The surface this nanobody covered was mostly a stretch of helix, where exposed hydrophobic side chains lay among acidic ones, along with parts of nearby loops. It belonged to a polymerase beta nucleotidyltransferase from Sporomusaceae.

Target sequence: MSKDYDLINKLKDFFATRPELLFVWLFGSVATGKTNRFSDVDIAIYISNQNLINDFDWYLELKLKLMDITKREVDLIVLNTASPLLKHVANMQKVVLLSHASLFEAEYSLAVIKEYNDVRYWTRKTRMRYLEV

Starting nanobody: QWQLVESGGGLVQAGGSLRLSCTASGFTGGILNEGWYRQTAGNEREWVALISGSGKTYYADSVKGRFTISRDNAKNTVYLQMNSLKPEDTAVYYCTARVREDPYYTEQYWGQGTPVTVSS

Predicted starting complex, target first:
């Protein structure tokens, strides 16, 4: 069981207020329960509002708000532009924090698996530092 | 080849001021944001102030109105002007930068830290 169950509920409550996000996953050590109080919080978002996908100021503001909520460093991943390997790891480790479109999210999850299988010859060592588990 | 070098920490009386500096060198990728965290013994690092690539500034609630972050692009230096210092501002202050290393990754870099002690 995750020691951070209260943390997960705080994040769910916060993300319920964010309609510009189609779905949100918690992943990494907090999601898998292999954490200590110094572990980063890994969060993956899928943005529905096209104008925000490359808006770095909006991204930083969201990240800072999440850091204030969690009292921890947050590694915030935008699934819309993430690498195939990073999407795959987030997908395999996810705890769903928000989903406004469960069918689309399910279809997206399957597409991530297919994309990873198509590019499986990518070097794993080069990309593993984002996938610390 | 890259590094962040902090300076300006020290001992100061409550109500006093300090200016921290952080000079960045060796970066070949895009700097996404820069800023300052602080850490007291036995606690996690907490963010203090950040400046984005567009120049927008952000402050933790505990320092708003007292601290000012700025950047001198010609010197590749970020400053933290700390005014009206309180004993609870005592910490090791770390300069940080987030950098895009390649199309798939960003990386957070840290300085060595500069101690600040605020005496009552």
């Amino acid at each position: 069981m995750s020691k951070d169950y209260d943390l997960i509920n705080k994040l769910k409550d916060f993300f319920a207020t964010r309609p510009e996000l189609l779905f949100v996953w918690l992943f990494g050590s907090v999601a898998t329960g292999k954490t200590n109080r110094f572990s980063d919080v890994d969060i993956a978002i899928y943005i529905s509002n096209q104008n925000l996908i490359n808006d770095f100021d909006w991204y930083l503001e969201l990240k800072l708000k999440l850091m204030d909520i969690t009292k921890r460093e947050v590694d915030l991943i935008v699934l819309n532009t993430a690498s195939p390997l990073l999407k795959h790891v987030a997908n395999m480790q996810k705890v769903v924090l928000l989903s406004h479109a469960s069918l689309f999210e399910a279809e997206y999850s399957l597409a991530v698996i297919k994309e990873y299988n198509d590019v499986r010859y990518w070097t794993r060592k080069t990309r593993m530092r984002y996938l610390e588990v | 080849q890259w590094q962040l070098v902090e300076s300006g920490g020290g001992l100061v009386q409550a109500g006093g001021s300090l200016r921290l500096s952080c000079t960045a060198s060796g970066f070949t990728g895009g700097i996404l944001n820069e800023g300052w965290y602080r850490q007291t013994a036995g606690n996690e690092r907490e963010w203090v102030a950040l400046i984005s690539g567009s120049g927008k500034t952000y402050y933790a609630d505990s320092v708003k109105g007292r601290f000012t972050i700025s950047r001198d692009n010609a010197k590749n230096t970020v400053y933290l002007q700390m005014n009206s210092l309180k004993p609870e501002d005592t910490a090791v202050y770390y300069c940080t930068a987030r950098v895009r290393e390649d199309p798939y990754y960003t990386e957070q870099y840290w300085g060595q830290g500069t101690p600040v002690t605020v005496s009552s």

All structures here were computed, and each edit was judged by its predicted interface, with nothing measured. Residues are numbered sequentially along each chain, without an antibody numbering scheme.

At the start, the binder's CDR2 loop met the target's D57, L60, E61 and L64, while CDR1 touched F56 and L60. The framework reached target residues including M67, D68 and E73, and CDR3 rested on S83, P84, T126 and Y130. Each mutant was made from, and compared with, the best design so far, called the parent. All edits were in the binder.

## Mutant 1: Q108N

Q108N shortened an amide side chain in CDR3, and the mutant ranked about level with the parent. The glutamine had only grazed the target's E73, and the asparagine made no lasting contact. The binder's Y104 also came away from the target's P84. Neither contact seemed to matter much, and the parent stayed.

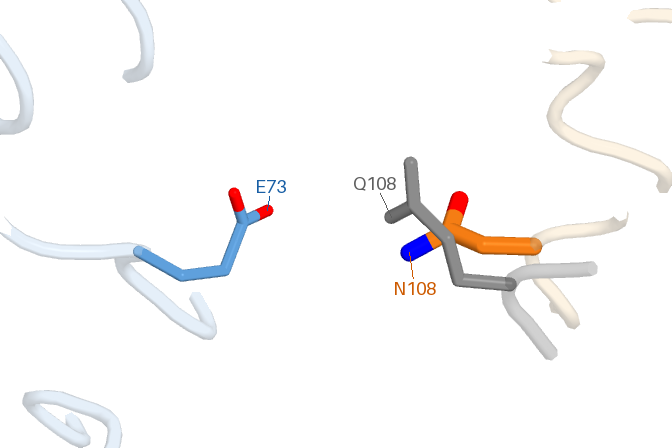
Q108N beside the target's E73, with the old side chain in gray, the new one in orange and the target in blue. Throughout, dashed lines are the polar contacts of just the one model drawn; some don't hold up in repeat predictions, and the text doesn't count them.

## Mutant 2: Y105F

Removing a CDR3 hydroxyl with Y105F left the modelled interaction essentially unchanged. The tyrosine had rested against the target's T126 and Y130, whereas the phenylalanine just brushed S83. A backbone hydrogen bond from the binder's G42 to the target's R37 also disappeared. These contacts appeared dispensable, and the edit was not kept.

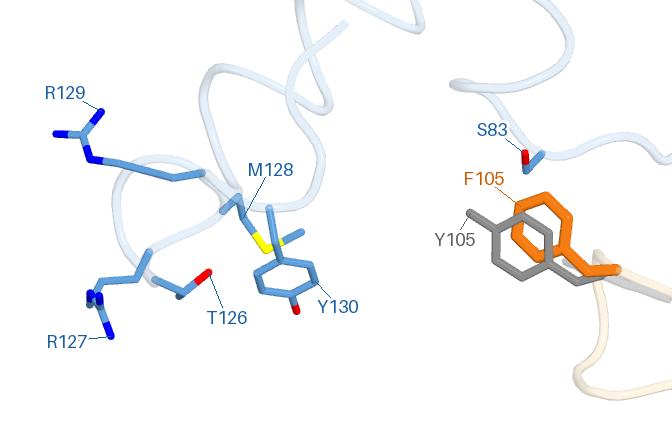
Y105F with the target's S83 and T126 through Y130.

## Mutant 3: Y58N

With Y58N in CDR2, the nanobody was predicted to bind far more weakly. The tyrosine had lain across the target's L60, E61 and L64 and hydrogen bonded to E61, while the mutant could not be placed reliably. Asparagine can form hydrogen bonds, but it was probably too small and polar to cover the leucines.

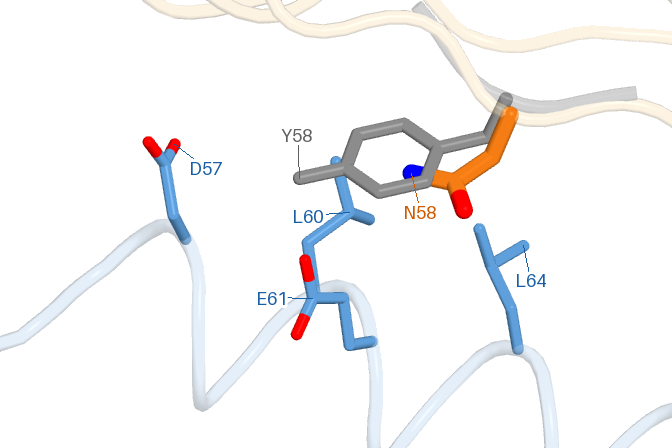
Y58N laid onto the parent's pose, by the target's D57, L60, E61 and L64.

## Mutant 4: S54N

S54N, also in CDR2, ranked far worse. The serine had formed a hydrogen bond with the target's D57, and with asparagine the binding arrangement became uncertain. A small hydroxyl may have met the carboxylate at a distance and angle that the longer amide could not match.

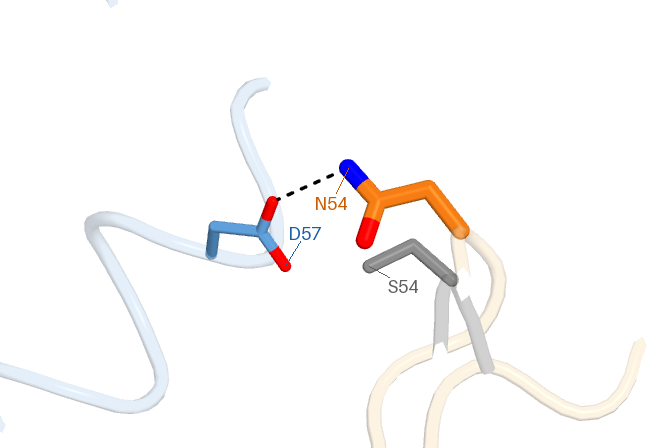
S54N next to the target's D57.

## Mutant 5: Y104L

The modelled interaction got weaker with Y104L in CDR3. The tyrosine had sat against the target's S83 and P84, and no dependable pose emerged for the mutant. A branched leucine may have fitted that surface less well. The starting design remained the parent.

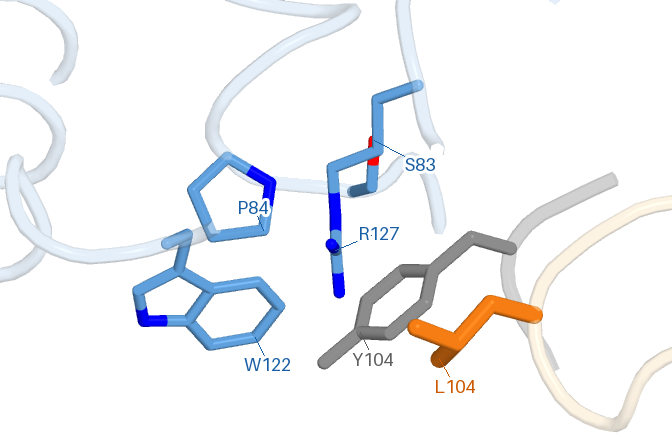
Y104L laid onto the parent's pose, near the target's S83, P84, W122 and R127.

## Mutant 6: P103Y

P103Y, one position earlier in CDR3, ranked better and became the new parent. Neither proline nor tyrosine touched the target consistently, so the contacts did not explain the gain. Proline restricts the backbone, and replacing it may have let the loop settle differently.

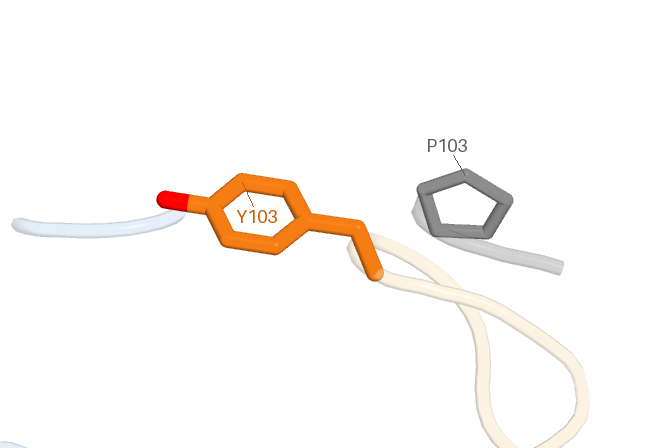
P103Y, with no target residue near enough to draw.

## Mutant 7: S52R

The CDR2 edit S52R was expected to give a much weaker binder. Serine had hydrogen bonded to the target's D57, and the arginine mutant had no well-defined position on the target. A positive charge beside an aspartate can look attractive, but there was probably too little room for such a long side chain.

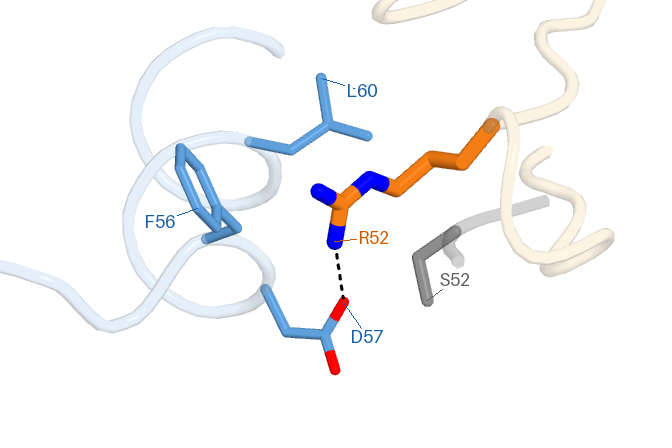
S52R with the target's F56, D57 and L60.

## Mutant 8: Y58V

Y58V put a small hydrophobic residue in CDR2 and ranked far worse. Where tyrosine had covered the target's L60, E61 and L64, valine gave no trustworthy model of the complex. Together with Y58N, this suggested that neither polarity nor hydrophobicity alone could replace the reach of the ring and its hydrogen bond to E61.

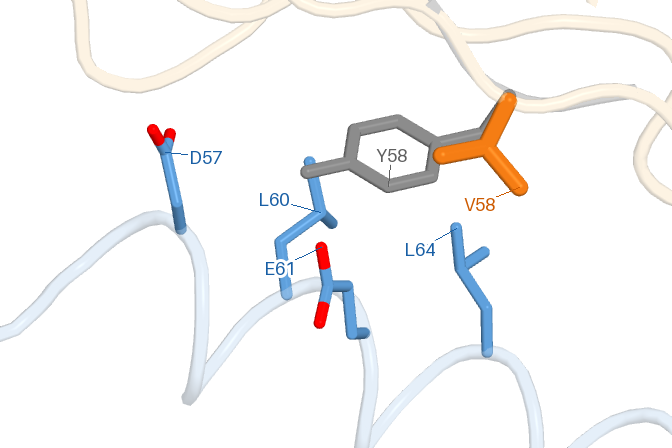
Y58V laid onto the parent's pose, by the target's D57, L60, E61 and L64.

## Mutant 9: R100W and Y104S

R100W and Y104S, both in CDR3, together weakened the modelled interaction. The arginine had made no stable contact, while the tryptophan reached the target's F56. At binder position 104, tyrosine had by now been resting on the target's A82 and S83, and serine met T81 instead. The pose shifted, and the binder's R98 gained a salt bridge to the target's D75.

The new contacts apparently did not make up for what was disturbed, though the cost could not be assigned to either edit alone.

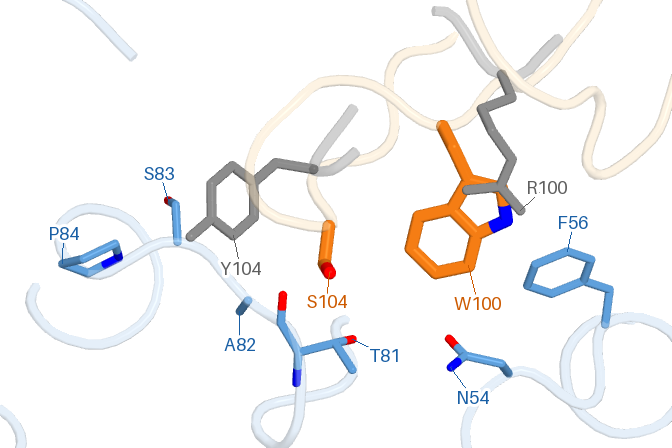
R100W and Y104S among target residues including F56, T81, A82 and S83.

## Mutant 10: Y104F

Y104F removed only a hydroxyl from CDR3, and the mutant was predicted to bind far more weakly. The parent's tyrosine had lain against the target's A82 and S83, while the mutant's placement was unreliable. An aromatic ring alone seemed insufficient. No hydrogen bond from that hydroxyl to the target had been seen, however, so the contacts left the size of the loss unexplained.

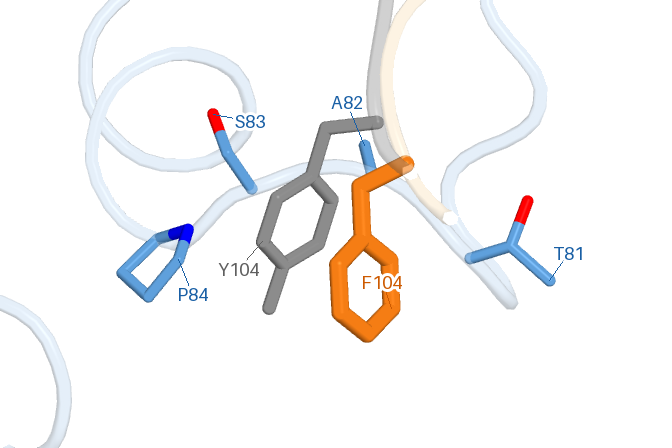
Y104F beside the target's T81, A82, S83 and P84.

## Mutant 11: N33Y and E101R

Combining N33Y in CDR1 with E101R in CDR3 made the modelled interaction much stronger. The asparagine had only skimmed the target's L60, whereas the tyrosine pressed against both F56 and L60. Binder position 101 had no persistent contact before or after. In CDR2, K56 gained packing against the target's D57, and Y58 gained a hydrogen bond to it.

An aromatic ring covering exposed hydrophobic residues was a plausible cause, though the charge reversal could also have helped near an acidic surface. Neither edit was tested alone. Both joined P103Y in the new parent.

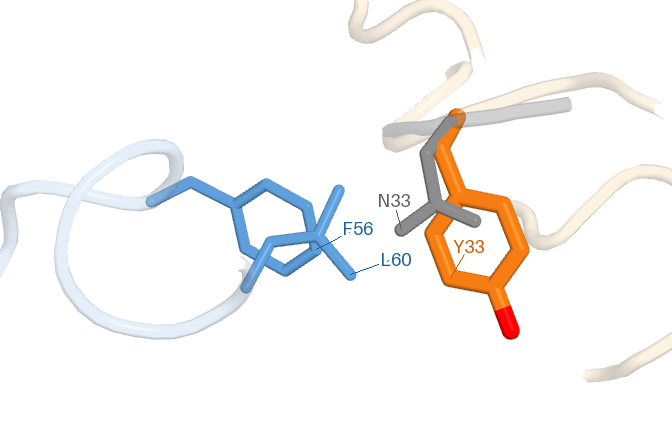
N33Y with the target's F56 and L60.

## Mutant 12: L32M

L32M in CDR1 ranked worse than that parent. Leucine had leaned on the target's F56, and methionine kept this contact while also reaching Y59. The wider contact did not account for the loss, but a flexible methionine may have cost more to hold in place.

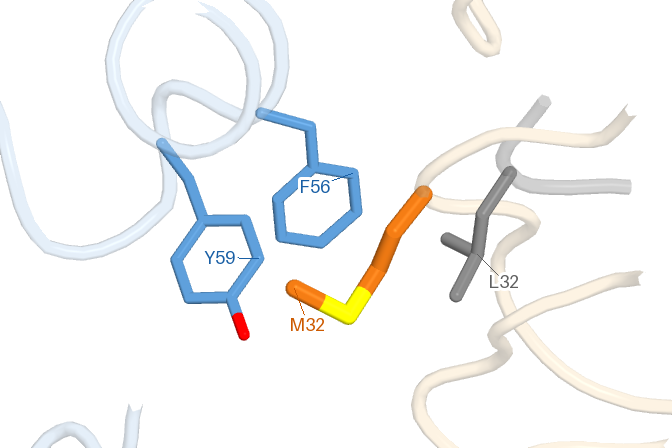
L32M near the target's F56 and Y59.

## Mutant 13: Y105G

Y105G stripped a side chain from CDR3, and the result was expected to be a weaker binder. In this parent the tyrosine no longer held any steady contact with the target, and glycine made none either. The effect was presumably indirect: phenylalanine had been tolerated here earlier, while glycine may have left the loop too mobile.

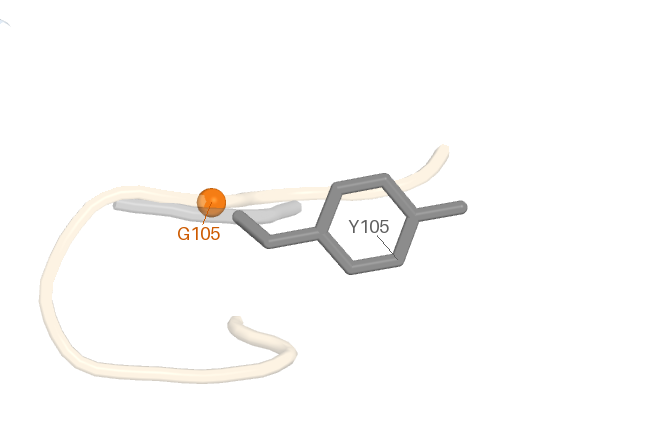
Y105G, with no target residue close enough to show.

## Mutant 14: L32V and S52D

The pair L32V in CDR1 and S52D in CDR2 ranked far worse. The leucine had touched the target's F56 and the serine had bonded to D57, but the mutant found no convincing pose. Aspartate probably repelled D57, and valine may have fallen short of F56. Their effects could not be separated.

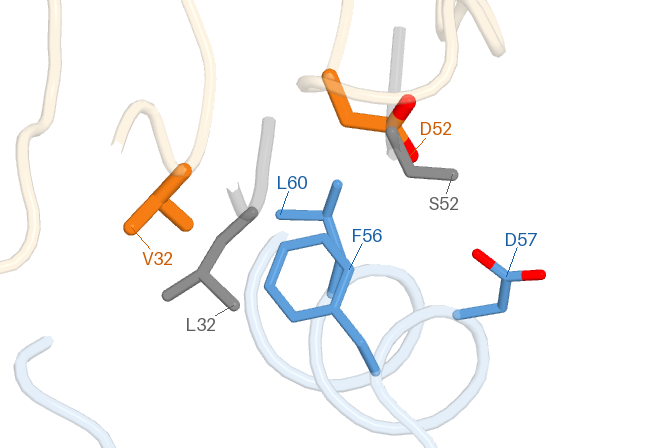
L32V and S52D with the target's F56, D57 and L60.

## Mutant 15: Y33R and S52K

With Y33R in CDR1 and S52K in CDR2, predicted binding became far weaker. The tyrosine had covered the target's F56 and L60, and the serine had bonded to D57. With long, positive side chains in their places, the complex could not be modelled with confidence. Lost aromatic packing, crowding near D57 as suspected for S52R, or both may have been responsible.

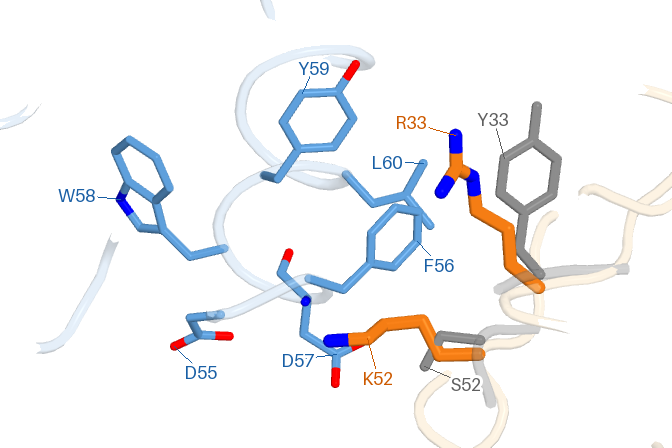
Y33R and S52K laid onto the parent's pose, alongside the target's D55 through L60.

## The final design and what the target wants

The best design overall was mutant 11, which carried N33Y, E101R and P103Y. It ranked far better than the start, and its interface was confidently predicted.

Final nanobody: QWQLVESGGGLVQAGGSLRLSCTASGFTGGILYEGWYRQTAGNEREWVALISGSGKTYYADSVKGRFTISRDNAKNTVYLQMNSLKPEDTAVYYCTARVRRDYYYTEQYWGQGTPVTVSS

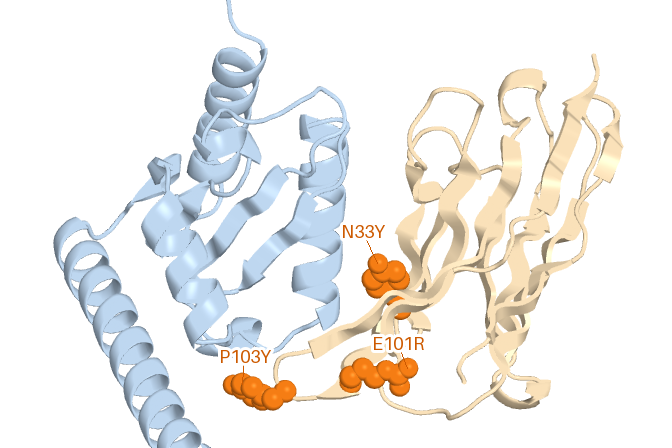
The whole final complex, with the target in pale blue, the binder in pale orange and side chains that differ from the start as orange spheres.

The predictions favored a binder that covered the helix's hydrophobic face while hydrogen bonding to its acidic residues. In CDR2, that meant small serines at 52 and 54 facing the target's D57, and a tyrosine at 58 spanning L60, E61 and L64. In CDR1, they favored leucine at 32 against the target's F56 and tyrosine at 33, tested only alongside E101R, over F56 and L60. In CDR3, they preferred tyrosine at 104 against the target's A82 and S83. The binder's Y37, E44, W47 and L50 completed the interface but were never varied.

The predictions argued against larger or charged replacements for the serines, small residues at binder position 58, and even phenylalanine at 104. Added contacts did not guarantee a better rank. CDR3 residues without steady contacts also counted, with tyrosine favored over proline at 103 and over glycine at 105.